# Reshaping a nanobody against dihydroneopterin aldolase

A phenylalanine on one strand of 7,8-dihydroneopterin aldolase from Bacteroidota lay at the center of this site, with all three CDRs of a 124-residue nanobody gathered around its ring. Every structure here was computed, and every effect came from comparing predicted interfaces rather than from measurement.

Target: MENRITINDIRSYAFHGCMAEEEKTGAFFRTDVEMETDFRQAAENDDISGTVNYAAVYGIVQAEMKIRSRLIENVAYRIFVSIKKTFPQIKHLRIRVAKLNPPMDGNVGSAAVEIND

Starting nanobody: DVQLVESGGGLVHPGGSLRLSCAASGRTFSIDAMGWFRQAPGKDREFVAAILWKSGTAYYADSVQGRFTISRDNDKNSVYLQMNSLKPEDTAVYYCAARLETSSGSGSSGWGYWGRGTQVTVSS

This is the structural model for those sequences.
């Protein structure tokens, strides 16, 4: 049985990026988290101790988003490491961080990085 | 083009309140977000607050969290900044800014439209 917990569309305003405008004025970001973990007993017994607290995961994402990085790869990596350290029971973790409407030439809705294990 | 006109600035004592308004006109149908920025003398312009136009989701700089509230009125194409518990450090010219949706093929985006600013002075 493959068991997943997802937290989608976490919205943040942050200052990640190499460009001076990005550091000064900021941008909107979206983070998505997918975690594979065995919560079978928690589901059977209605026991919160047997699963991953998604409110805590949300808090980790927002805390890391407040720390400015030049690369969105770096903030995604920090989120990934922090979640894995806090919840070692996660078998597989997927983190996607997207900068919405990035300041670049062309018509781009978002630019994103994704980390999987 | 979008034009932005700020109002509501003024002189207030520490601990006081002011409400800023910004009316958008022109090609407003593609506005994705609106926000407030400020610039104190001799400093760089800094982010204060932003609101997503469709959802109403609001974002704040840490320095104003809990004291300022951004809101919008879609019918009037207006955004507001309620500023409470004002401090001398809040003294600045406050600028309204607008950001357009890029899904229409209009090129790269960011905060592309800015008002002329309104002065807020917090002094004892």
């Amino acid at each position: 049985m493959e068991n997943r917990i997802t937290i989608n569309d976490i919205r943040s305003y942050a200052f990640h990026g190499c460009m001076a405008e990005e550091e000064k004025t900021g941008a909107f970001f979206r983070t998505d988290v997918e975690m594979e973990t065995d919560f079978r007993q928690a589901a059977e017994n209605d026991d919160i101790s047997g699963t991953v607290n998604y409110a805590a995961v949300y808090g980790i994402v927002q805390a890391e988003m407040k720390i400015r990085s030049r690369l969105i790869e770096n903030v995604a990596y920090r989120i990934f490491v922090s979640i894995k350290k806090t919840f070692p029971q996660i078998k597989h973790l997927r983190i996607r961080v997207a900068k919405l409407n990035p300041p670049m030439d062309g018509n781009v809705g978002s630019a994103a990085v994704e980390i999987n294990d | 083009d979008v034009q932005l006109v700020e109002s509501g600035g003024g002189l207030v004592h520490p601990g006081g309140s002011l409400r800023l308004s910004c009316a958008a006109s022109g090609r407003t149908f593609s506005i994705d977000a609106m926000g407030w920025f400020r610039q104190a003398p001799g400093k760089d312009r800094e982010f204060v607050a932003a609101i997503l136009w469709k959802s109403g989701t609001a974002y704040y700089a840490d320095s104003v969290q809990g004291r300022f509230t951004i809101s919008r009125d879609n019918d009037k194409n207006s955004v507001y900044l309620q500023m409470n518990s004002l401090k001398p450090e809040d003294t600045a010219v406050y600028y309204c800014a607008a950001r357009l949706e890029t899904s229409s093929g209009s090129g790269s985006s960011g905060w592309g439209y800015w008002g002329r600013g309104t002065q807020v002075t917090v002094s004892s």

Numbering runs sequentially along each chain and follows no antibody scheme. The central phenylalanine was the target's Phe28, met by the nanobody's Ala33, Ala50, Leu52, Tyr59, Arg99 and Trp111. The framework also took part: Phe47 lay against the target's Tyr13 and Phe15, Phe37 touched its Thr25, and Asp62 formed a salt bridge with its Lys66. Each change was made to the nanobody on the working design, the best one so far, and compared with it.

## W111V

Trp111 in CDR3 hydrogen-bonded to the target's Tyr13 and lay against both Tyr13 and Phe28. Carrying W111V, the complex appeared far less stable in the prediction, and the nanobody could no longer be placed reliably. Valine has neither the indole's broad face nor its NH donor, and either loss could have mattered. The change was dropped.

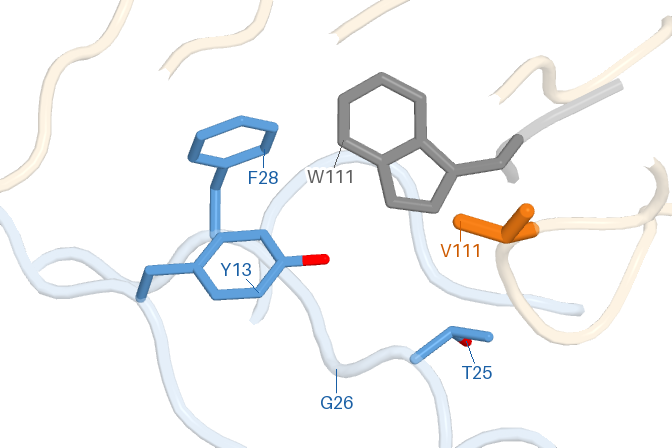
W111V beside the target's Tyr13, Thr25, Gly26 and Phe28, with the old side chain gray, the new one orange and target residues blue. Dashes in these pictures mark polar contacts in a single prediction; the text counts only contacts that most of the models share.

## S108G

Ser108 in CDR3 only grazed the target's loop at Pro102, Pro103, Met104 and Gly106. Following S108G, the modelled complex was about equally stable, so serine stayed. Gly108 made a backbone-to-backbone hydrogen bond with the target's Met104, and the backbone of the nanobody's Ser103 bonded to the target's Asn107. Trp111, however, lost its packing against the target's Tyr13, which may have offset those gains.

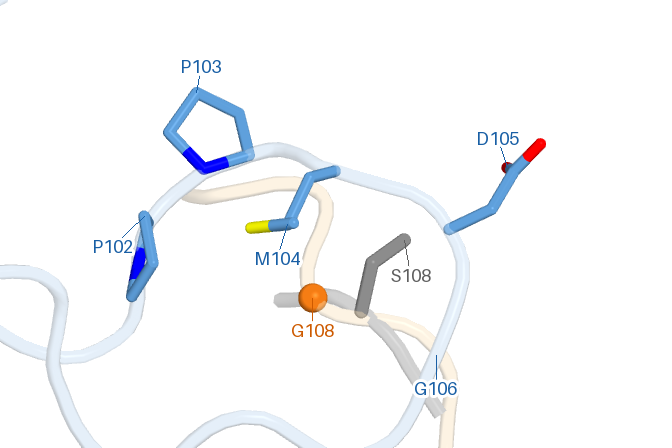
S108G next to the target's loop from Pro102 to Gly106.

## Y59E

Tyr59 in CDR2 stretched across the target's Arg11, Ser12, Tyr13 and Phe28. With Y59E, predicted binding was much poorer, and no trustworthy arrangement of the complex emerged. A carboxylate might pair with Arg11, but here it probably also had to shed water against two aromatic rings. Tyrosine was kept.

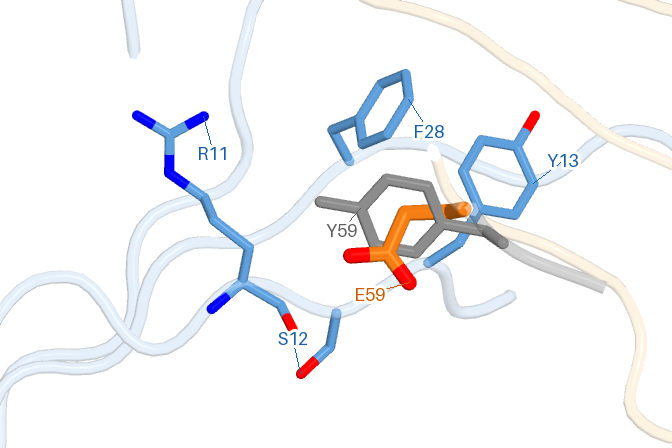
Y59E with the target's Arg11, Ser12, Tyr13 and Phe28.

## Y59S

Serine replaced the same tyrosine, putting a short polar group where the ring had covered the target's strands. The Y59S variant was modelled to bind less favorably than the working design and was set aside. The drop was smaller than with glutamate, though the docking was again uncertain. A hydroxyl so near the backbone may have lacked a partner on this aromatic surface.

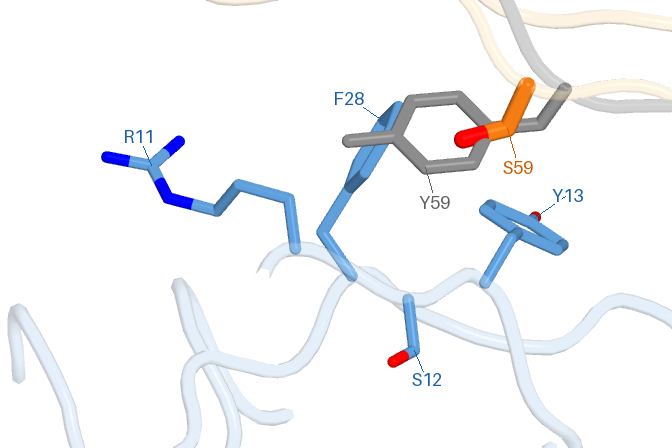
Y59S facing the target's Arg11, Ser12, Tyr13 and Phe28.

## G105S

Gly105 in CDR3 brushed the target's Asn107. The G105S variant was expected to bind about as well as the working design and was not adopted. Ser105 found no lasting contact with the target, suggesting that a side chain here had little within reach.

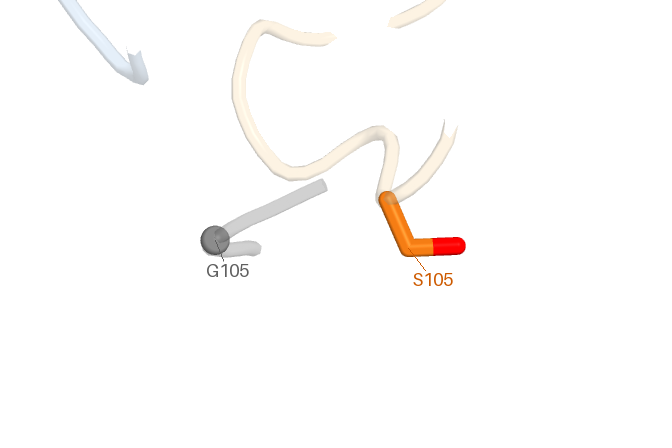
G105S, with the old binder overlaid on the new pose and no target residue near enough to draw.

## S103R

The nanobody's Ser103, in the same loop, also had only a glancing contact with the target's Asn107. Carrying S103R, the predicted complex appeared about as stable as before, and serine remained. The arginine skimmed the target from Asn101 to Met104 without forming a salt bridge. Elsewhere, the nanobody's Ser109 came against the target's Glu21 while Trp111 lost its packing on the target's Tyr13, apparently an even trade.

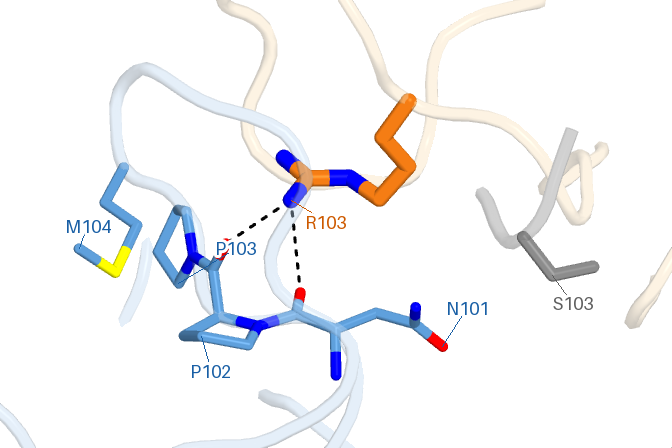
S103R near the target's Asn101, Pro102, Pro103 and Met104, with the old binder overlaid on the new pose.

## Y59I

Isoleucine offered a purely hydrocarbon substitute for the Tyr59 ring that rested on the target's Tyr13 and Phe28. Following Y59I, the computed complex was far less stable and had no dependable geometry, so the change was discarded. Hydrophobicity alone was evidently insufficient. Isoleucine branches at its beta carbon, which may have put bulk where the flat ring had left room.

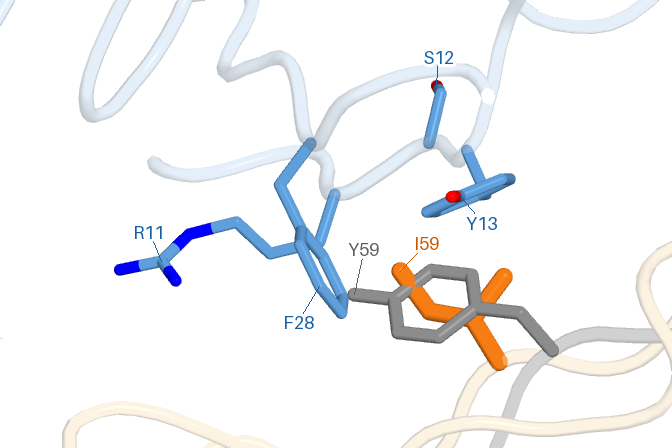
Y59I against the target's Arg11, Ser12, Tyr13 and Phe28.

## Y59V

Valine, one carbon smaller, next took Tyr59's place over the target's Arg11 to Tyr13. With Y59V, binding was predicted to be much poorer, and the nanobody's position was again unresolved. Valine shares isoleucine's beta branch, consistent with a problem of shape close to the backbone. Tyrosine stayed.

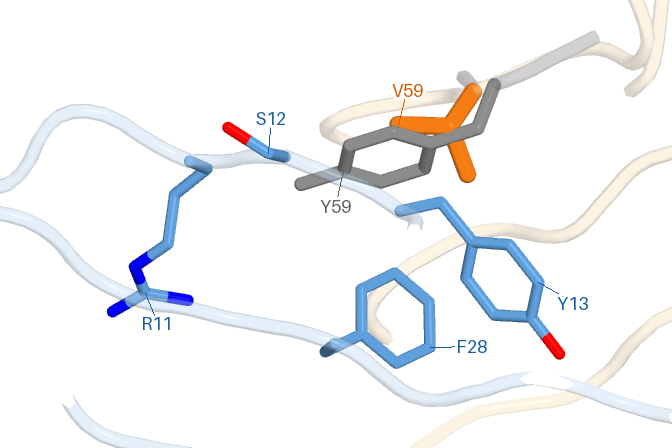
Y59V alongside the target's Arg11, Ser12, Tyr13 and Phe28.

## Y59A

Alanine cut Tyr59 back to a methyl group, removing the ring that had spanned the target's Arg11, Ser12, Tyr13 and Phe28. In the model, the Y59A variant bound about as favorably as the working design, which was retained. Ala59 still touched Tyr13 and Phe28, although the nanobody's Ala33, Arg99 and Trp111 all lost their packing against Phe28.

The contacts do not explain why this cost so little. The ring was evidently dispensable, so the other substitutions may have suffered from what they introduced, polarity or branching, as well as from what they removed.

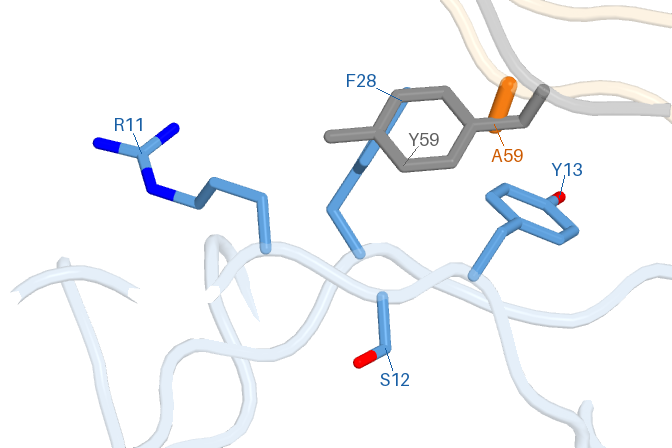
Y59A with the target's Arg11, Ser12, Tyr13 and Phe28.

## A50S

Ala50 in CDR2 sat against the target's Phe28. The A50S variant was predicted to bind about as well as the working design, and alanine was kept. Ser50 preserved the contact, while the nanobody's Arg99 exchanged its hydrogen bond to the backbone of the target's Asn101 for packing against that residue. Serine was probably small enough to fit the same space.

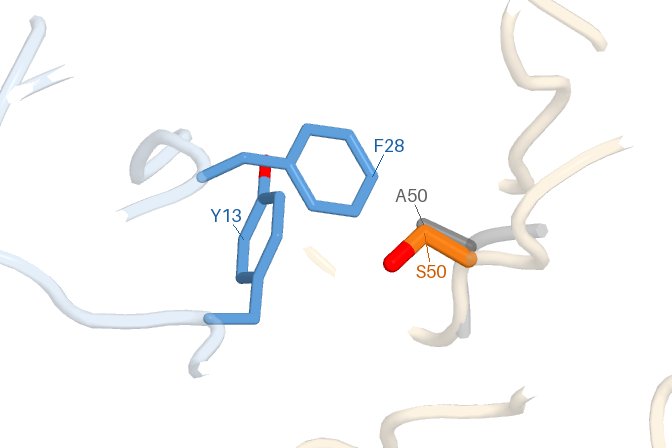
A50S beside the target's Tyr13 and Phe28.

## S104R

Ser104 in CDR3 had no persistent contact with the target. Carrying S104R, the modelled complex appeared about equally stable, and the change was not kept. Arg104 found no partner either and presumably faced solvent. The nanobody's Trp111 lost its packing against the target's Tyr13 at no evident cost.

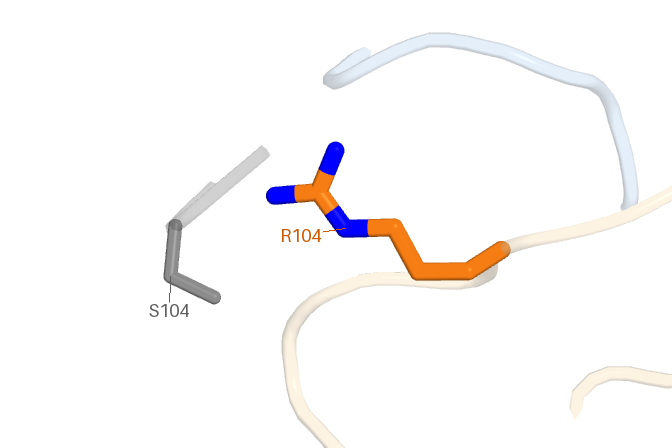
S104R, with the old binder overlaid on the new pose and no target residue close enough to show.

## Y59Q

Glutamine put a flexible, neutral amide in place of Tyr59 on the target's Arg11, Ser12, Tyr13 and Phe28. Following Y59Q, the predicted complex was far less stable and could not be docked with confidence. Since glutamine fared like glutamate, negative charge alone was an unlikely explanation, and burying a polar group seemed a better one. Tyrosine remained.

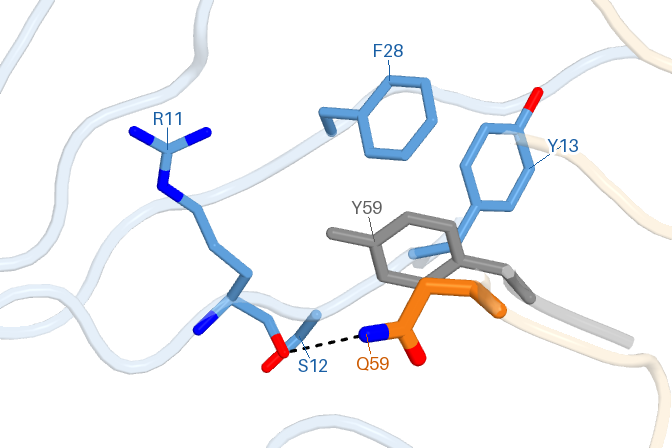
Y59Q facing the target's Arg11, Ser12, Tyr13 and Phe28.

## G105A

Alanine added a methyl group to the nanobody's Gly105, which had lightly touched the target's Asn107. With G105A, computed binding was comparable, and glycine stayed. Like serine, Ala105 made no sustained contact, so this position seemed to need neither glycine's flexibility nor its faint touch on the target.

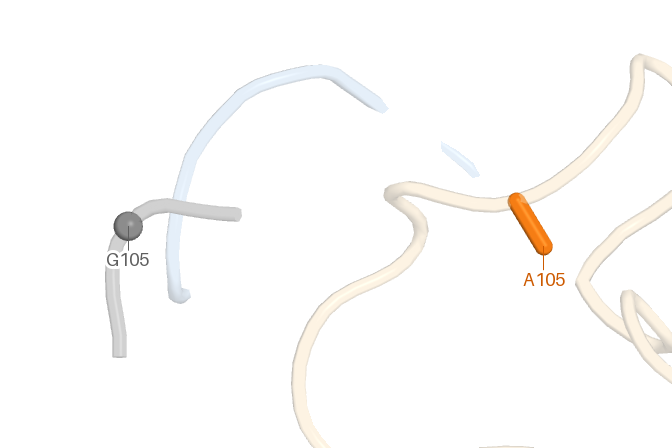
G105A, with the old binder overlaid on the new pose and no target residue in drawing range.

## S104M

Methionine brought a long nonpolar side chain to the nanobody's Ser104, which had no steady partner on the target. The S104M variant was modelled to bind about as favorably as the working design and was not adopted. Met104 of the nanobody stayed unengaged, as arginine had, again suggesting a position outside the interface.

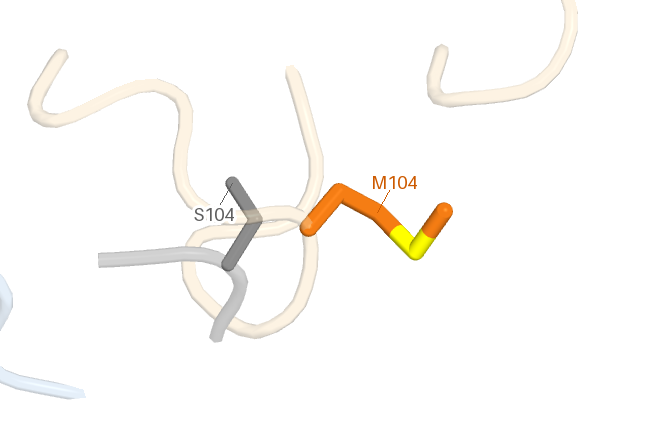
S104M, with no target residue near enough to draw.

## Y59N

Asparagine placed a shorter amide where Tyr59 had lain on the target's Tyr13 and Phe28. The Y59N variant was expected to bind far less avidly than the working design, with no well-defined binding mode, and was dropped. Its polar group probably met the same difficulty as glutamine's.

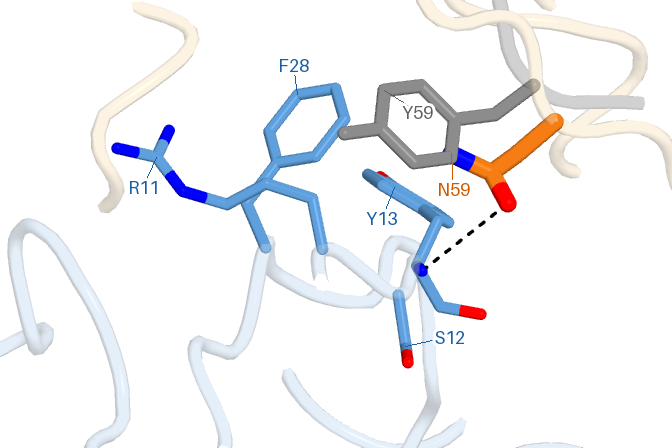
Y59N with the target's Arg11, Ser12, Tyr13 and Phe28.

## A50Y

Tyrosine replaced the small Ala50 that touched the target's Phe28. Carrying A50Y, the computed complex appeared far less stable, and the nanobody had no reliable placement. Given that serine was tolerated, the likely cause was size: the new ring may have filled the space that Phe28 needed. Alanine was retained.

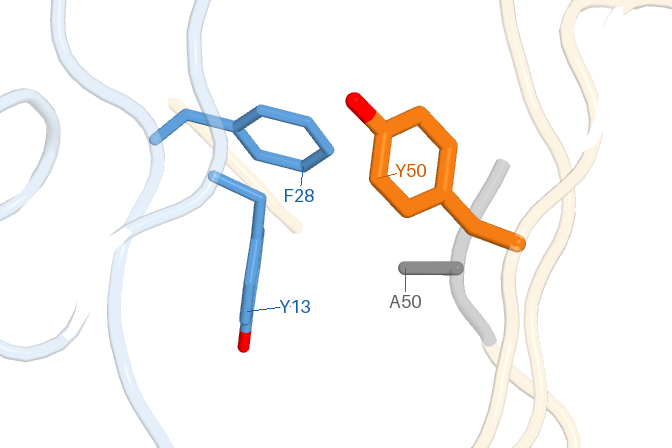
A50Y next to the target's Tyr13 and Phe28.

## L52E

Leu52 in CDR2 made a nonpolar contact with the target's Phe28. Following L52E, the predicted complex was far more stable, and this became the working design. Glu52 still lay against Phe28 and now formed a salt bridge with the target's Arg11. Its methylene groups probably stood in for leucine while the carboxylate reached the positive charge. The same amino acid had fared badly at position 59, so an acid near Arg11 apparently also needed the right approach.

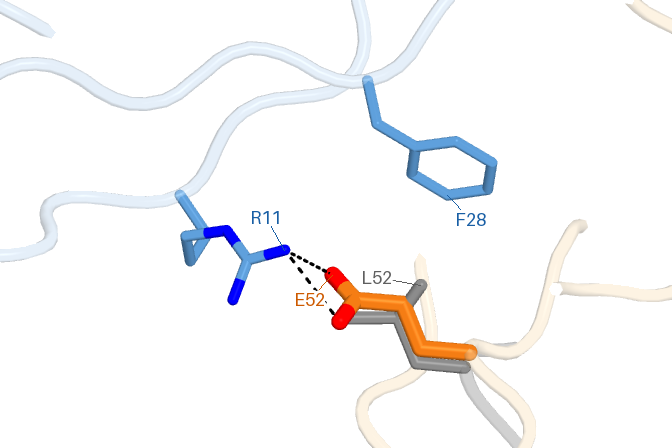
L52E with the target's Arg11 and Phe28.

## G110I

In the working design, now carrying L52E, Gly110 of CDR3 only grazed the target's Asn101 and Pro103. With G110I added, predicted binding was better, and the change was kept. Ile110 settled against the target's Ala27 and Phe28, and the nanobody shifted on the surface. Its Ser109 gained a hydrogen bond to the target's Thr25 and lost one to the backbone of Pro102. Its Arg99 gave up packing on the target's Phe28 and a hydrogen bond to the backbone of Leu100. The new nonpolar contact probably outweighed those losses, though the shift may also have contributed.

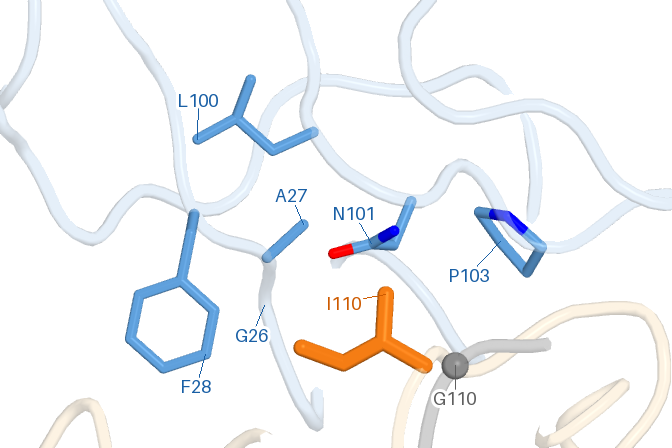
G110I among the target's Gly26, Ala27, Phe28, Leu100, Asn101 and Pro103.

## The final design

The best design overall was L52E+G110I. It was predicted to bind far better than the starting nanobody, and its interface was modelled with confidence.

Final nanobody: DVQLVESGGGLVHPGGSLRLSCAASGRTFSIDAMGWFRQAPGKDREFVAAIEWKSGTAYYADSVQGRFTISRDNDKNSVYLQMNSLKPEDTAVYYCAARLETSSGSGSSIWGYWGRGTQVTVSS

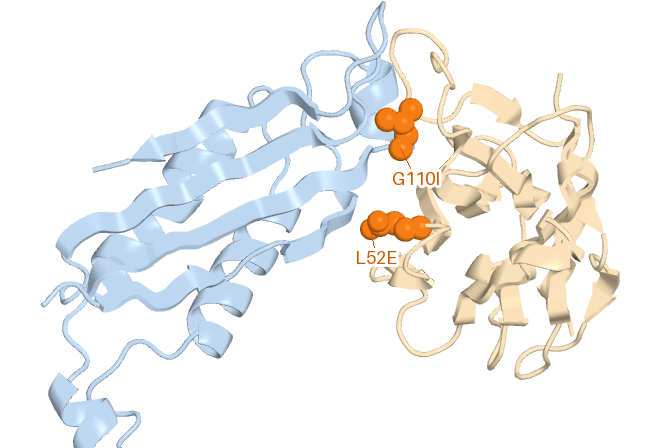
The whole final complex, with the target pale blue, the binder pale orange and the side chains that differ from the start as orange spheres.

## What this target wants from a binder

The predictions favored a close fit around the target's Phe28 and Tyr13, with a charged partner for its Arg11. On the nanobody, that meant glutamate at 52 for the salt bridge, isoleucine at 110 against the target's Ala27 and Phe28, and tryptophan at 111 for aromatic packing and a hydrogen bond to the target's Tyr13. Position 50 suited a small side chain, alanine or serine. Position 59 suited tyrosine, although alanine was tolerated.

The modelled framework contacts persisted, with Phe47 on the target's Tyr13 and Phe15, Phe37 on its Thr25 and Asp62 paired with its Lys66, but these positions were never varied.

The predictions disfavored a bulky ring at 50, polar or beta-branched replacements at 59, and shrinking Trp111 to valine. The changes tried at the nanobody's 103, 104, 105 and 108 made little difference, and the computed gains came from residues that touched the target's Phe28 directly.